# Tuning a minibinder against a DinB-like protein

The target was a DinB-like domain-containing protein from Bacteroidota.

Target sequence: MLQPVYQQLDTISDLLSEFDAKAPSVSEASVGWHLEHLLLVNGRVAEALIQSNPADYQWTFNLKKSIVLFIKRIPRGKAKAPKTARPEGNQSPEDLRNRIPGLKEKLAGLTKLHPNANFQHPFFGMLNLKTTIRFLFVHNQHHLKIVQDILAQKP

Starting binder: QQSEEELFEIFIFLLRILKTDFIEEFENVEEQNGGNPSKEEAEYLFRQFFKGVIQIVKLYLKARKSQ

Modelled complex:
């Protein structure tokens, strides 16, 4: 369940050497922006799960959620990062790399949570533990593909 | 009628997604209970399922009018 997300974090760590790379035809943001954004989101979502009350969880059908998680793709240019998930742009690649071991440890702790640990997504609604982890994988995949496309534009 | 067939296939696809999500949550409730959902739990889940069906039917009918 979490192993694919761990692999994504390792990929983020390796890609930090390309921190400054940009390709405006692919994205308005640099590789570094996307990677820092991912670390922020993974950390904040993990913390939200840890702090949640499982008794609050209530399943509802949400079409946008179901489509995105079923096809495992987020369309590009349709969603903007919320202000709270936007990198401040004041951290070095080394600062970001140093955060990854602690983030992996926090994510490993999620396996101990109640299945109804929950995260309130602004567009998808309330997600339980399993569905939130699916979201993290899909969200990480989305930005990592953008990063790969940025790097593919380099001469 | 190629475009009508494509719209119908999308409609069936959305119903399959709804079915998959509903079954998964129904099974989650069974696992947590160690048995069948209570009457109240089952009624709630079916209400959500039918709300989803209505949403998908409305989207399909709207798309057909836009052809």
């Amino acid at each position: 369940m979490l192993q694919p997300v761990y692999q994504q974090l390792d990929t983020i760590s390796d890609l930090l050497s390309e921190f400054d790379a940009k390709a405006p035809s692919v994205s308005e943001a640099s590789v570094g922006w996307h990677l820092e954004h991912l670390l922020l989101v993974n950390g904040r979502v993990a913390e939200a799960l840890i702090q949640s009350n499982p008794a609050d969880y209530q399943w509802t059908f949400n079409l946008k959620k179901s489509i995105v998680l079923f096809i495992k793709r987020i369309p590009r240019g349709k969603a903007k990062a919320p202000k709270t998930a936007r990198p401040e742009g004041n951290q070095s690649p080394e600062d970001l790399r140093n955060r990854i071991p602690g983030l992996k440890e926090k994510l490993a702790g999620l396996t101990k949570l109640h299945p109804n640990a929950n995260f309130q997504h602004p567009f998808f609604g309330m997600l339980n533990l399993k569905t939130t982890i699916r979201f993290l994988f899909v969200h990480n995949q989305h930005h990592l593909k953008i990063v790969q496309d940025i790097l593919a534009q380099k001469p | 009628q190629q475009s009508e067939e494509e719209l119908f296939e999308i409609f069936i696809f959305l119903l399959r997604i709804l079915k998959t999500d509903f079954i998964e949550e129904f099974e989650n409730v069974e696992e947590q209970n160690g048995g069948n959902p209570s009457k109240e739990e089952a009624e709630y889940l079916f209400r959500q399922f039918f709300k989803g069906v209505i949403q998908i039917v409305k989207l399909y009918l709207k798309a057909r009018k836009s052809q």

All structures and changes in binding described here came from computation, not experiment.

## 1. Asn28 to Asp

The starting binder served as the first template, the best design so far. The first swap was Asn28 to Asp in its helix 1, where Asn had only grazed the target's Asn128 and Lys130.

This was predicted to leave binding about the same, so the template stayed. Asp28 formed a salt bridge with Lys130, and the binder's Glu24 packed against that lysine. Surrounding water may have weakened the new charge pair.

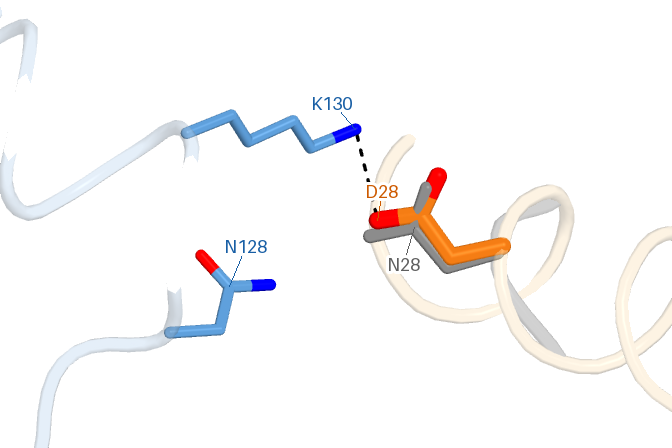
Asn28 to Asp near the target's Asn128 and Lys130, with the old side chain gray, the new one orange and target residues blue. The close-ups each come from a single predicted structure, whose polar contacts are dashed; the text goes by what most predictions agree on, which may be fewer bonds.

## 2. Ile17 to Asp, Leu18 to Glu, Glu24 to Leu

In helix 1, Ile17 had rested on the target's Ser66, Ile67 and Phe70, and Leu18 on Phe61. Glu24 had formed salt bridges with the target's Lys130 and Arg134.

The combination was computed to be highly unfavorable and was dropped. No reliable binding pose emerged. Placing acids against nonpolar surface while removing salt bridges probably cost too much, though no swap could be singled out.

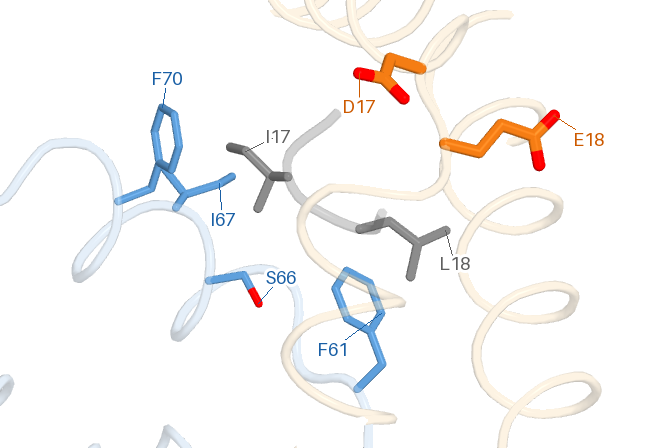
Ile17 to Asp and Leu18 to Glu, overlaid on the template's pose beside the target's Phe61, Ser66, Ile67 and Phe70.

## 3. Asp21 to Met

Asp21, in helix 1, had hydrogen-bonded to the target's Ser66.

Met was predicted to impair binding and was not kept. It packed on Ser66 and Phe70, and the binder's Thr20 also reached Phe70. However, the hydrogen bond vanished, as did the bridge from the binder's Glu24 to Lys130. The added packing apparently could not replace these polar contacts.

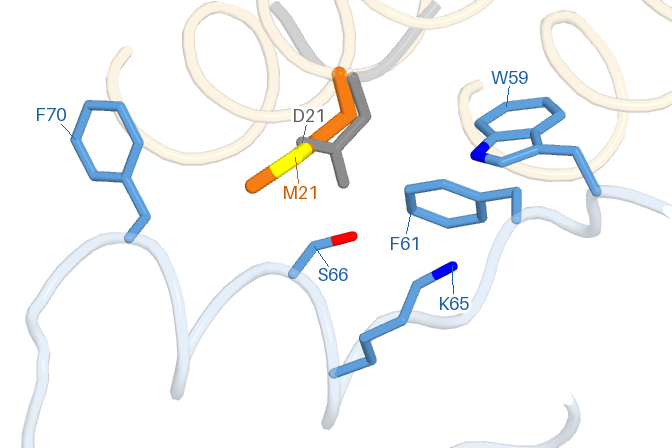
Asp21 to Met among the target's Trp59, Phe61, Lys65, Ser66 and Phe70.

## 4. Leu18 to Glu, Asp21 to Asn, Glu25 to Gly

These helix 1 residues had engaged the target's Phe61, Ser66 and Trp59, respectively.

Together the swaps were expected to hurt badly, and the template stood. The binder could not be placed with confidence. A charge beside Phe61 and a helix-loosening glycine were both plausible causes.

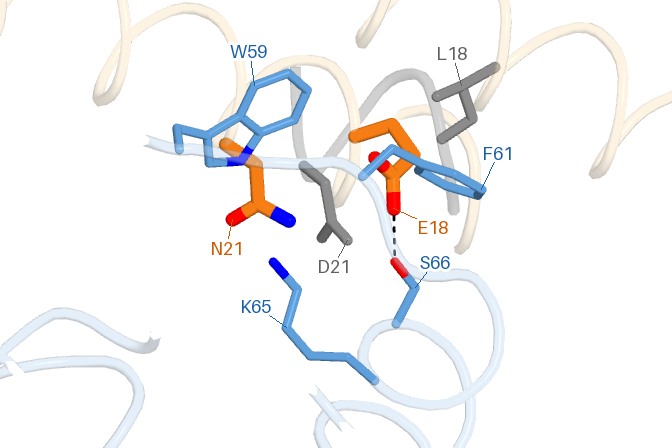
Asp21 to Asn and Leu18 to Glu near the target's Trp59, Phe61, Lys65 and Ser66.

## 5. Glu25 to Val

Here Glu25 changed alone. It had lain against Trp59 in a target loop.

The swap was computed to be unfavorable and was discarded. Val still packed on Trp59, so the contacts did not explain the loss. Valine's poor fit in helices may have contributed.

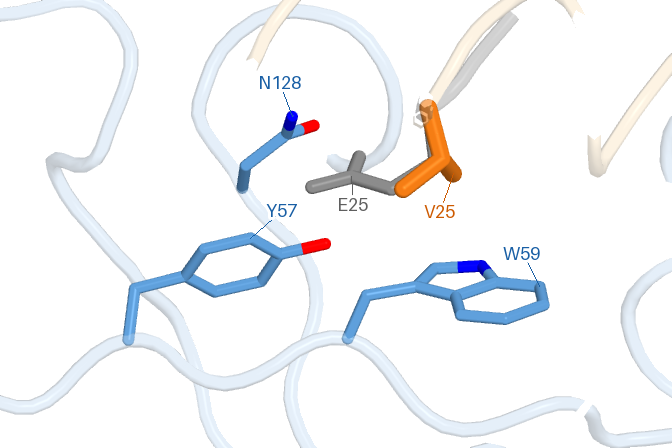
Glu25 to Val beside the target's Tyr57, Trp59 and Asn128.

## 6. Ile17 to Val

Ile17 had covered Ser66, Ile67 and Phe70 on a target helix, and this swap shortened it by one carbon.

Little change in binding was predicted, and Ile was retained. Val no longer reached Ile67 but still met Ser66 and Phe70, which seemed to be enough.

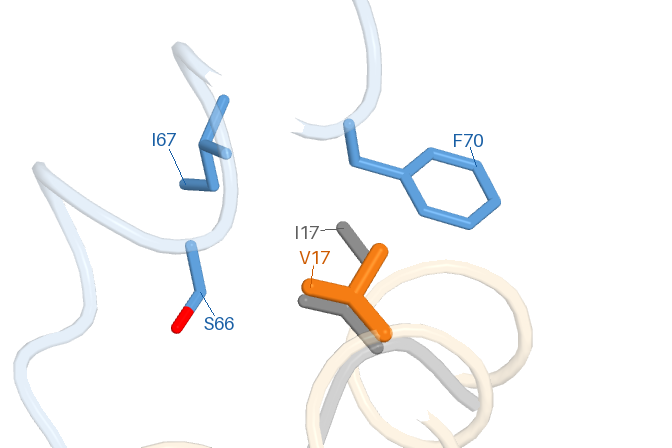
Ile17 to Val against the target's Ser66, Ile67 and Phe70.

## 7. Leu18 to Ile, Glu25 to Lys, Gln55 to Lys

Leu18 and Glu25 had contacted the target's Phe61 and Trp59, while Gln55, in binder helix 2, had leaned on the target's Leu63.

The design was predicted to impair binding severely and was set aside. Its pose was uncertain. The added positive charge may have suited this lysine-rich region of the target poorly, but altered packing at position 18 could also have mattered.

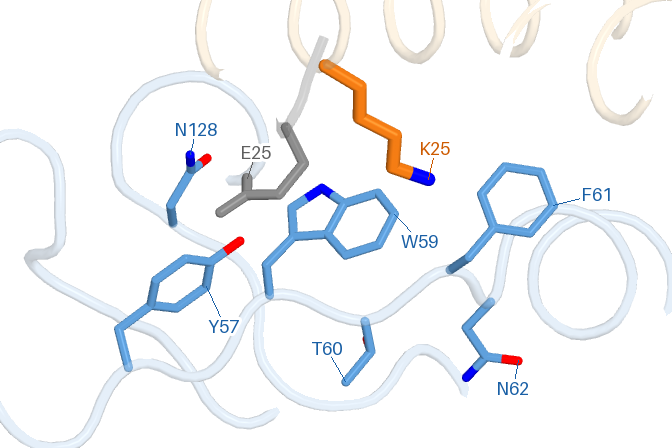
Glu25 to Lys near the target's Tyr57, Trp59, Thr60, Phe61, Asn62 and Asn128.

## 8. Gln55 to Ser

This swap shrank the helix 2 side chain that had touched the target's Leu63.

Ser was expected to hurt, so Gln stayed. The new residue made no lasting contact with the target, probably being too small and polar to cover the nonpolar surface there.

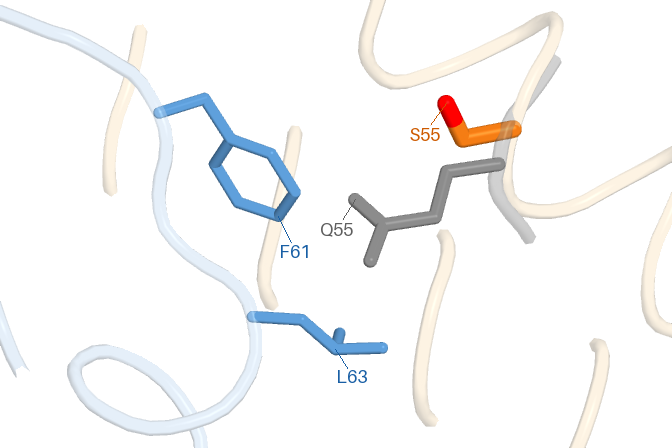
Gln55 to Ser near the target's Phe61 and Leu63.

## 9. Phe13 to Ile

Phe13, in helix 1, had packed against the target's Phe70.

The swap was computed to be roughly neutral and was not adopted. Ile only brushed Phe70, and the binder's Ile17 lost touch with Ile67. The aromatic pairing therefore appeared to contribute little.

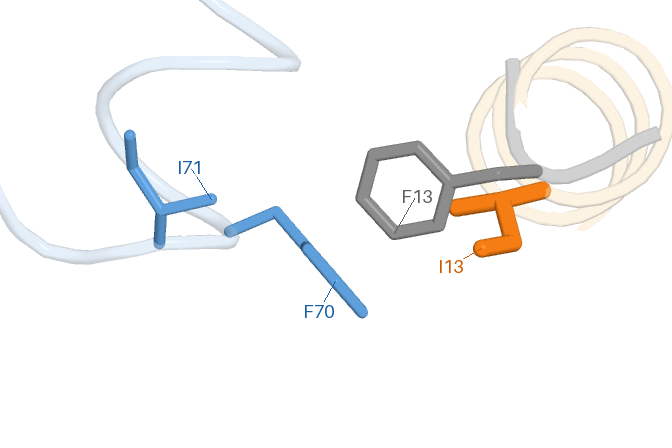
Phe13 to Ile beside the target's Phe70 and Ile71.

## 10. Glu25 to Leu, Tyr44 to Asn, Gln48 to Arg

All three binder residues had touched the target's Trp59. In helix 2, Tyr44 had also packed on Gln58 and hydrogen-bonded to the Trp59 backbone, while Gln48 had packed on Thr60 and bonded to the Phe61 backbone.

This set was expected to hurt greatly and was rejected. No dependable complex was modelled. Backbone hydrogen bonds need precise geometry, which the shorter Asn and longer Arg may have missed.

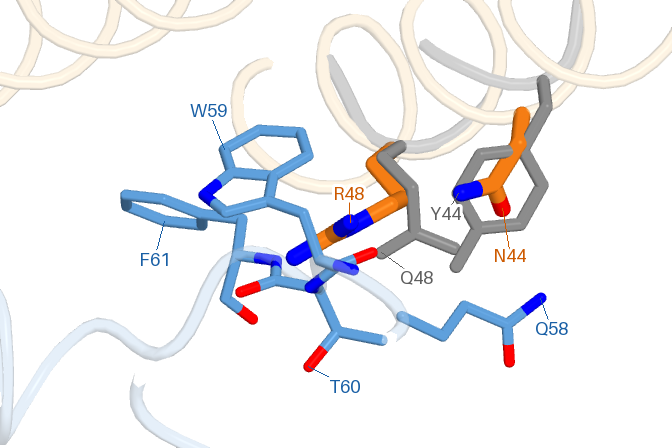
Gln48 to Arg and Tyr44 to Asn, superimposed on the template's pose along the target's Gln58, Trp59, Thr60 and Phe61.

## 11. Phe13 to Asn, Glu24 to Asp, Gln48 to Ser

Phe13 had met the target's Phe70, Glu24 had paired with Lys130 and Arg134, and Gln48 had gripped the loop from Trp59 to Phe61.

A large impairment of binding was predicted, leaving the template in place. The design lacked a trustworthy pose. Each swap shortened a side chain, perhaps weakening several parts of the interface at once.

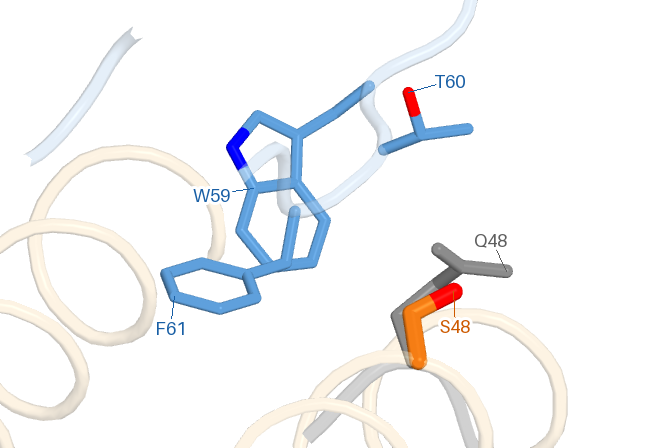
Gln48 to Ser beside the target's Trp59, Thr60 and Phe61.

## 12. Leu45 to Arg

Leu45, in helix 2, had sat against the target's Trp59.

This lone swap was computed to be strongly unfavorable and was abandoned. No convincing pose remained. Although arginine can stack on tryptophan, this site probably needed a compact nonpolar group and could not accommodate a long, charged one.

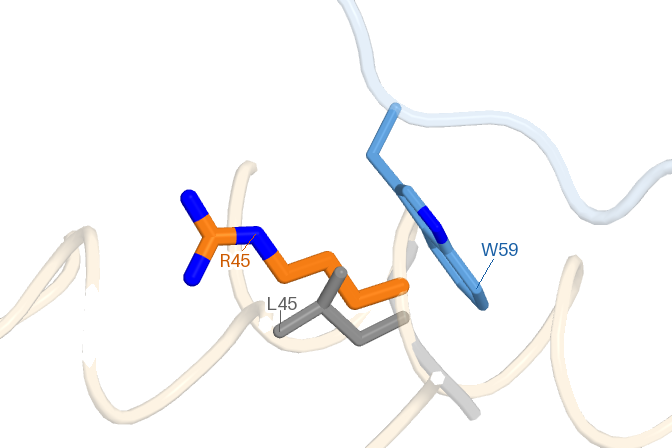
Leu45 to Arg next to the target's Trp59.

## 13. Phe22 to Met, Glu25 to Tyr, Asn28 to Ala

Along helix 1, Phe22 had skimmed the target's Trp59 and Glu25 had packed on it. Asn28 had lightly touched Asn128 and Lys130.

The swaps were predicted to impair binding sharply, and none was kept. How the binder would sit was unclear. Tyr may have crowded Trp59, or losing Phe22 may have disturbed the binder's own packing.

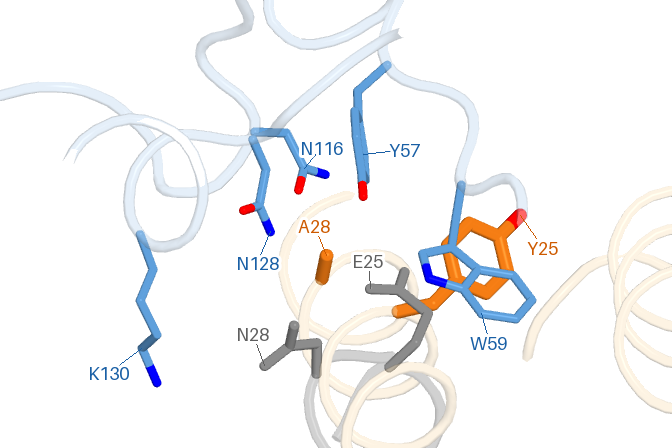
Glu25 to Tyr and Asn28 to Ala near the target's Tyr57, Trp59, Asn116, Asn128 and Lys130.

## 14. Ile17 to Leu, Asn28 to Asp, Gln48 to Leu

Ile17 had contacted the target's Ser66, Ile67 and Phe70, and Asn28 had grazed Asn128 and Lys130. Gln48 had packed on Trp59 and Thr60 and bonded to the Phe61 backbone.

The trio was expected to hurt substantially, and the template held. No credible pose was found. Since Asp28 alone had been neutral, suspicion fell on the reshaped residue 17 or on Leu48, whose side chain could not hydrogen-bond.

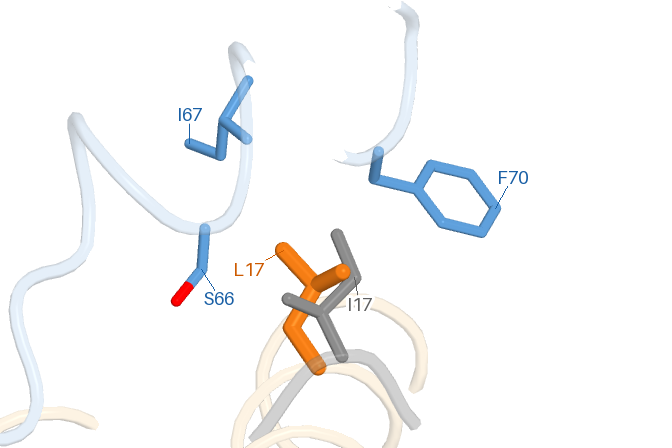
Ile17 to Leu against the target's Ser66, Ile67 and Phe70.

## 15. Gln32 to Ile

Gln32, toward the end of helix 1, had hydrogen-bonded to Asn116 in a target loop.

The swap was predicted to improve binding, and this design became the template. Ile packed on the target's His114 and Pro115, whose rings likely suited a nonpolar partner, while the binder's Asn28 took over the bond to Asn116. The binder's Ile56 also reached Phe61. These gains apparently outweighed the loss of contacts from the binder's Glu24 to Lys130, Tyr44 to Gln58, and Gln48 to the Phe61 backbone.

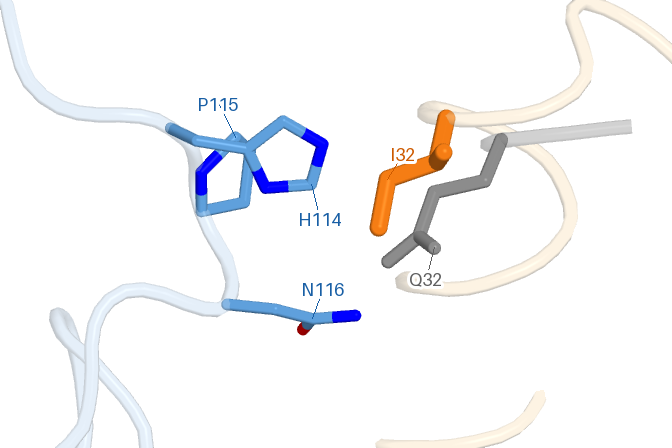
Gln32 to Ile beside the target's His114, Pro115 and Asn116.

## 16. Asp21 to Glu, Tyr44 to His, Gln55 to Val

In the new template, Asp21 had hydrogen-bonded to the target's Ser66 and Tyr44 to the Trp59 backbone, while Gln55 had packed on Leu63.

The combination was computed to be favorable and replaced the template. Glu21 kept the Ser66 bond, packed on Trp59 and formed a salt bridge with Lys65. His44 preserved the backbone bond and touched Gln58. Val55 packed on Phe61, which the binder's Ile56 no longer contacted.

Elsewhere, the binder's Glu25 gained packing and a hydrogen bond with Tyr57, and Gln48 recovered its bond to the Phe61 backbone. Adding contacts while preserving hydrogen bonds probably helped, though no single swap could be credited.

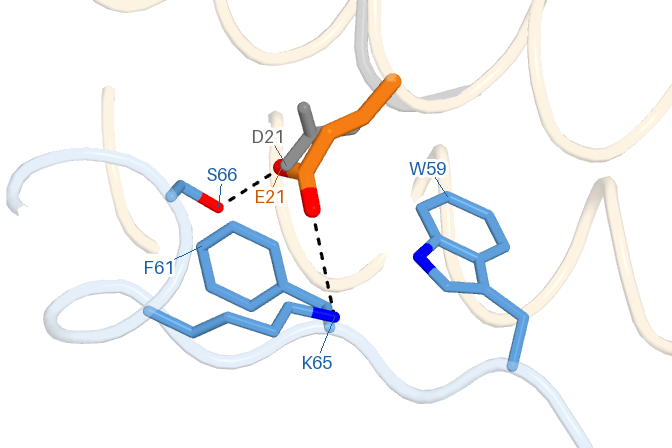
Asp21 to Glu among the target's Trp59, Phe61, Lys65 and Ser66.

## 17. Glu24 to Leu, His44 to Ile, Leu59 to Ile

Glu24 had paired with the target's Arg134, and His44 had packed on Gln58 and bonded to the Trp59 backbone. The binder's Leu59, in helix 2, had just reached the target's Leu63.

These swaps were expected to hurt and were not carried forward. Leu24 only skimmed Phe70, Ile44 kept the Gln58 packing without the backbone bond, and Ile59 still scarcely touched Leu63. The binder's Glu25 also stopped packing on Tyr57. New contacts from the binder's Thr20 to Phe70 and Glu31 to Lys130 seemingly could not offset the lost salt bridge and hydrogen bond.

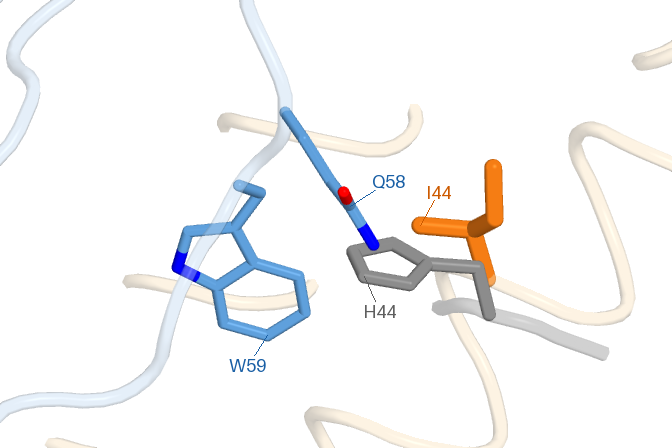
His44 to Ile beside the target's Gln58 and Trp59.

## What the predictions favored

Design 16 was the best overall, carrying Asp21 to Glu, Gln32 to Ile, Tyr44 to His and Gln55 to Val. Its interface was modelled confidently, and it was predicted to bind far better than the starting binder.

Final binder: QQSEEELFEIFIFLLRILKTEFIEEFENVEEINGGNPSKEEAEHLFRQFFKGVIVIVKLYLKARKSQ

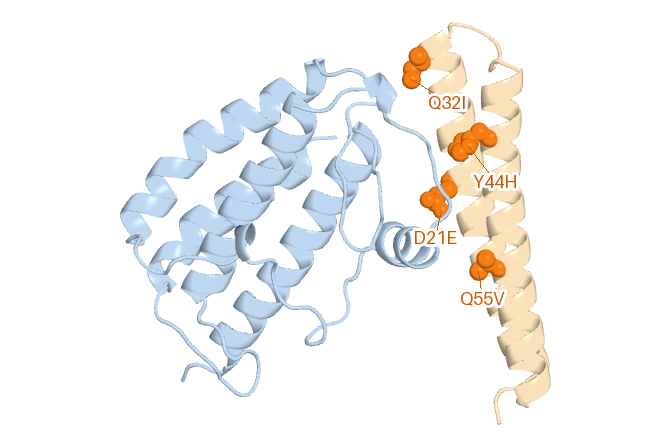
The whole final complex, with the target pale blue, the binder pale orange and side chains that differ from the start as orange spheres.

The predictions favored nonpolar cover for the target's Trp59 and Phe61, supplied by the binder's Leu18, Phe22, Leu45 and Val55, and for His114 and Pro115, supplied by Ile32. The binder's Phe13, Leu14 and Ile17 covered Ile67 and Phe70, with smaller nonpolar residues tolerated at 13 or 17.

Around this packing, the preferred binder offered polar partners of suitable reach: Glu21 for the target's Lys65 and Ser66, Glu24 for Arg134, Glu25 for Tyr57 and Asn28 for Asn116. Its His44 and Gln48 hydrogen-bonded to the backbone of the Trp59 loop.

The predictions argued against Arg at binder position 45, Ser at 55, Met at 21 and Val at 25. Less conclusively, because the swaps came in groups, they also disfavored acids at 17 and 18, replacing Glu24 or Gln48, and giving up the hydrogen bond at 44.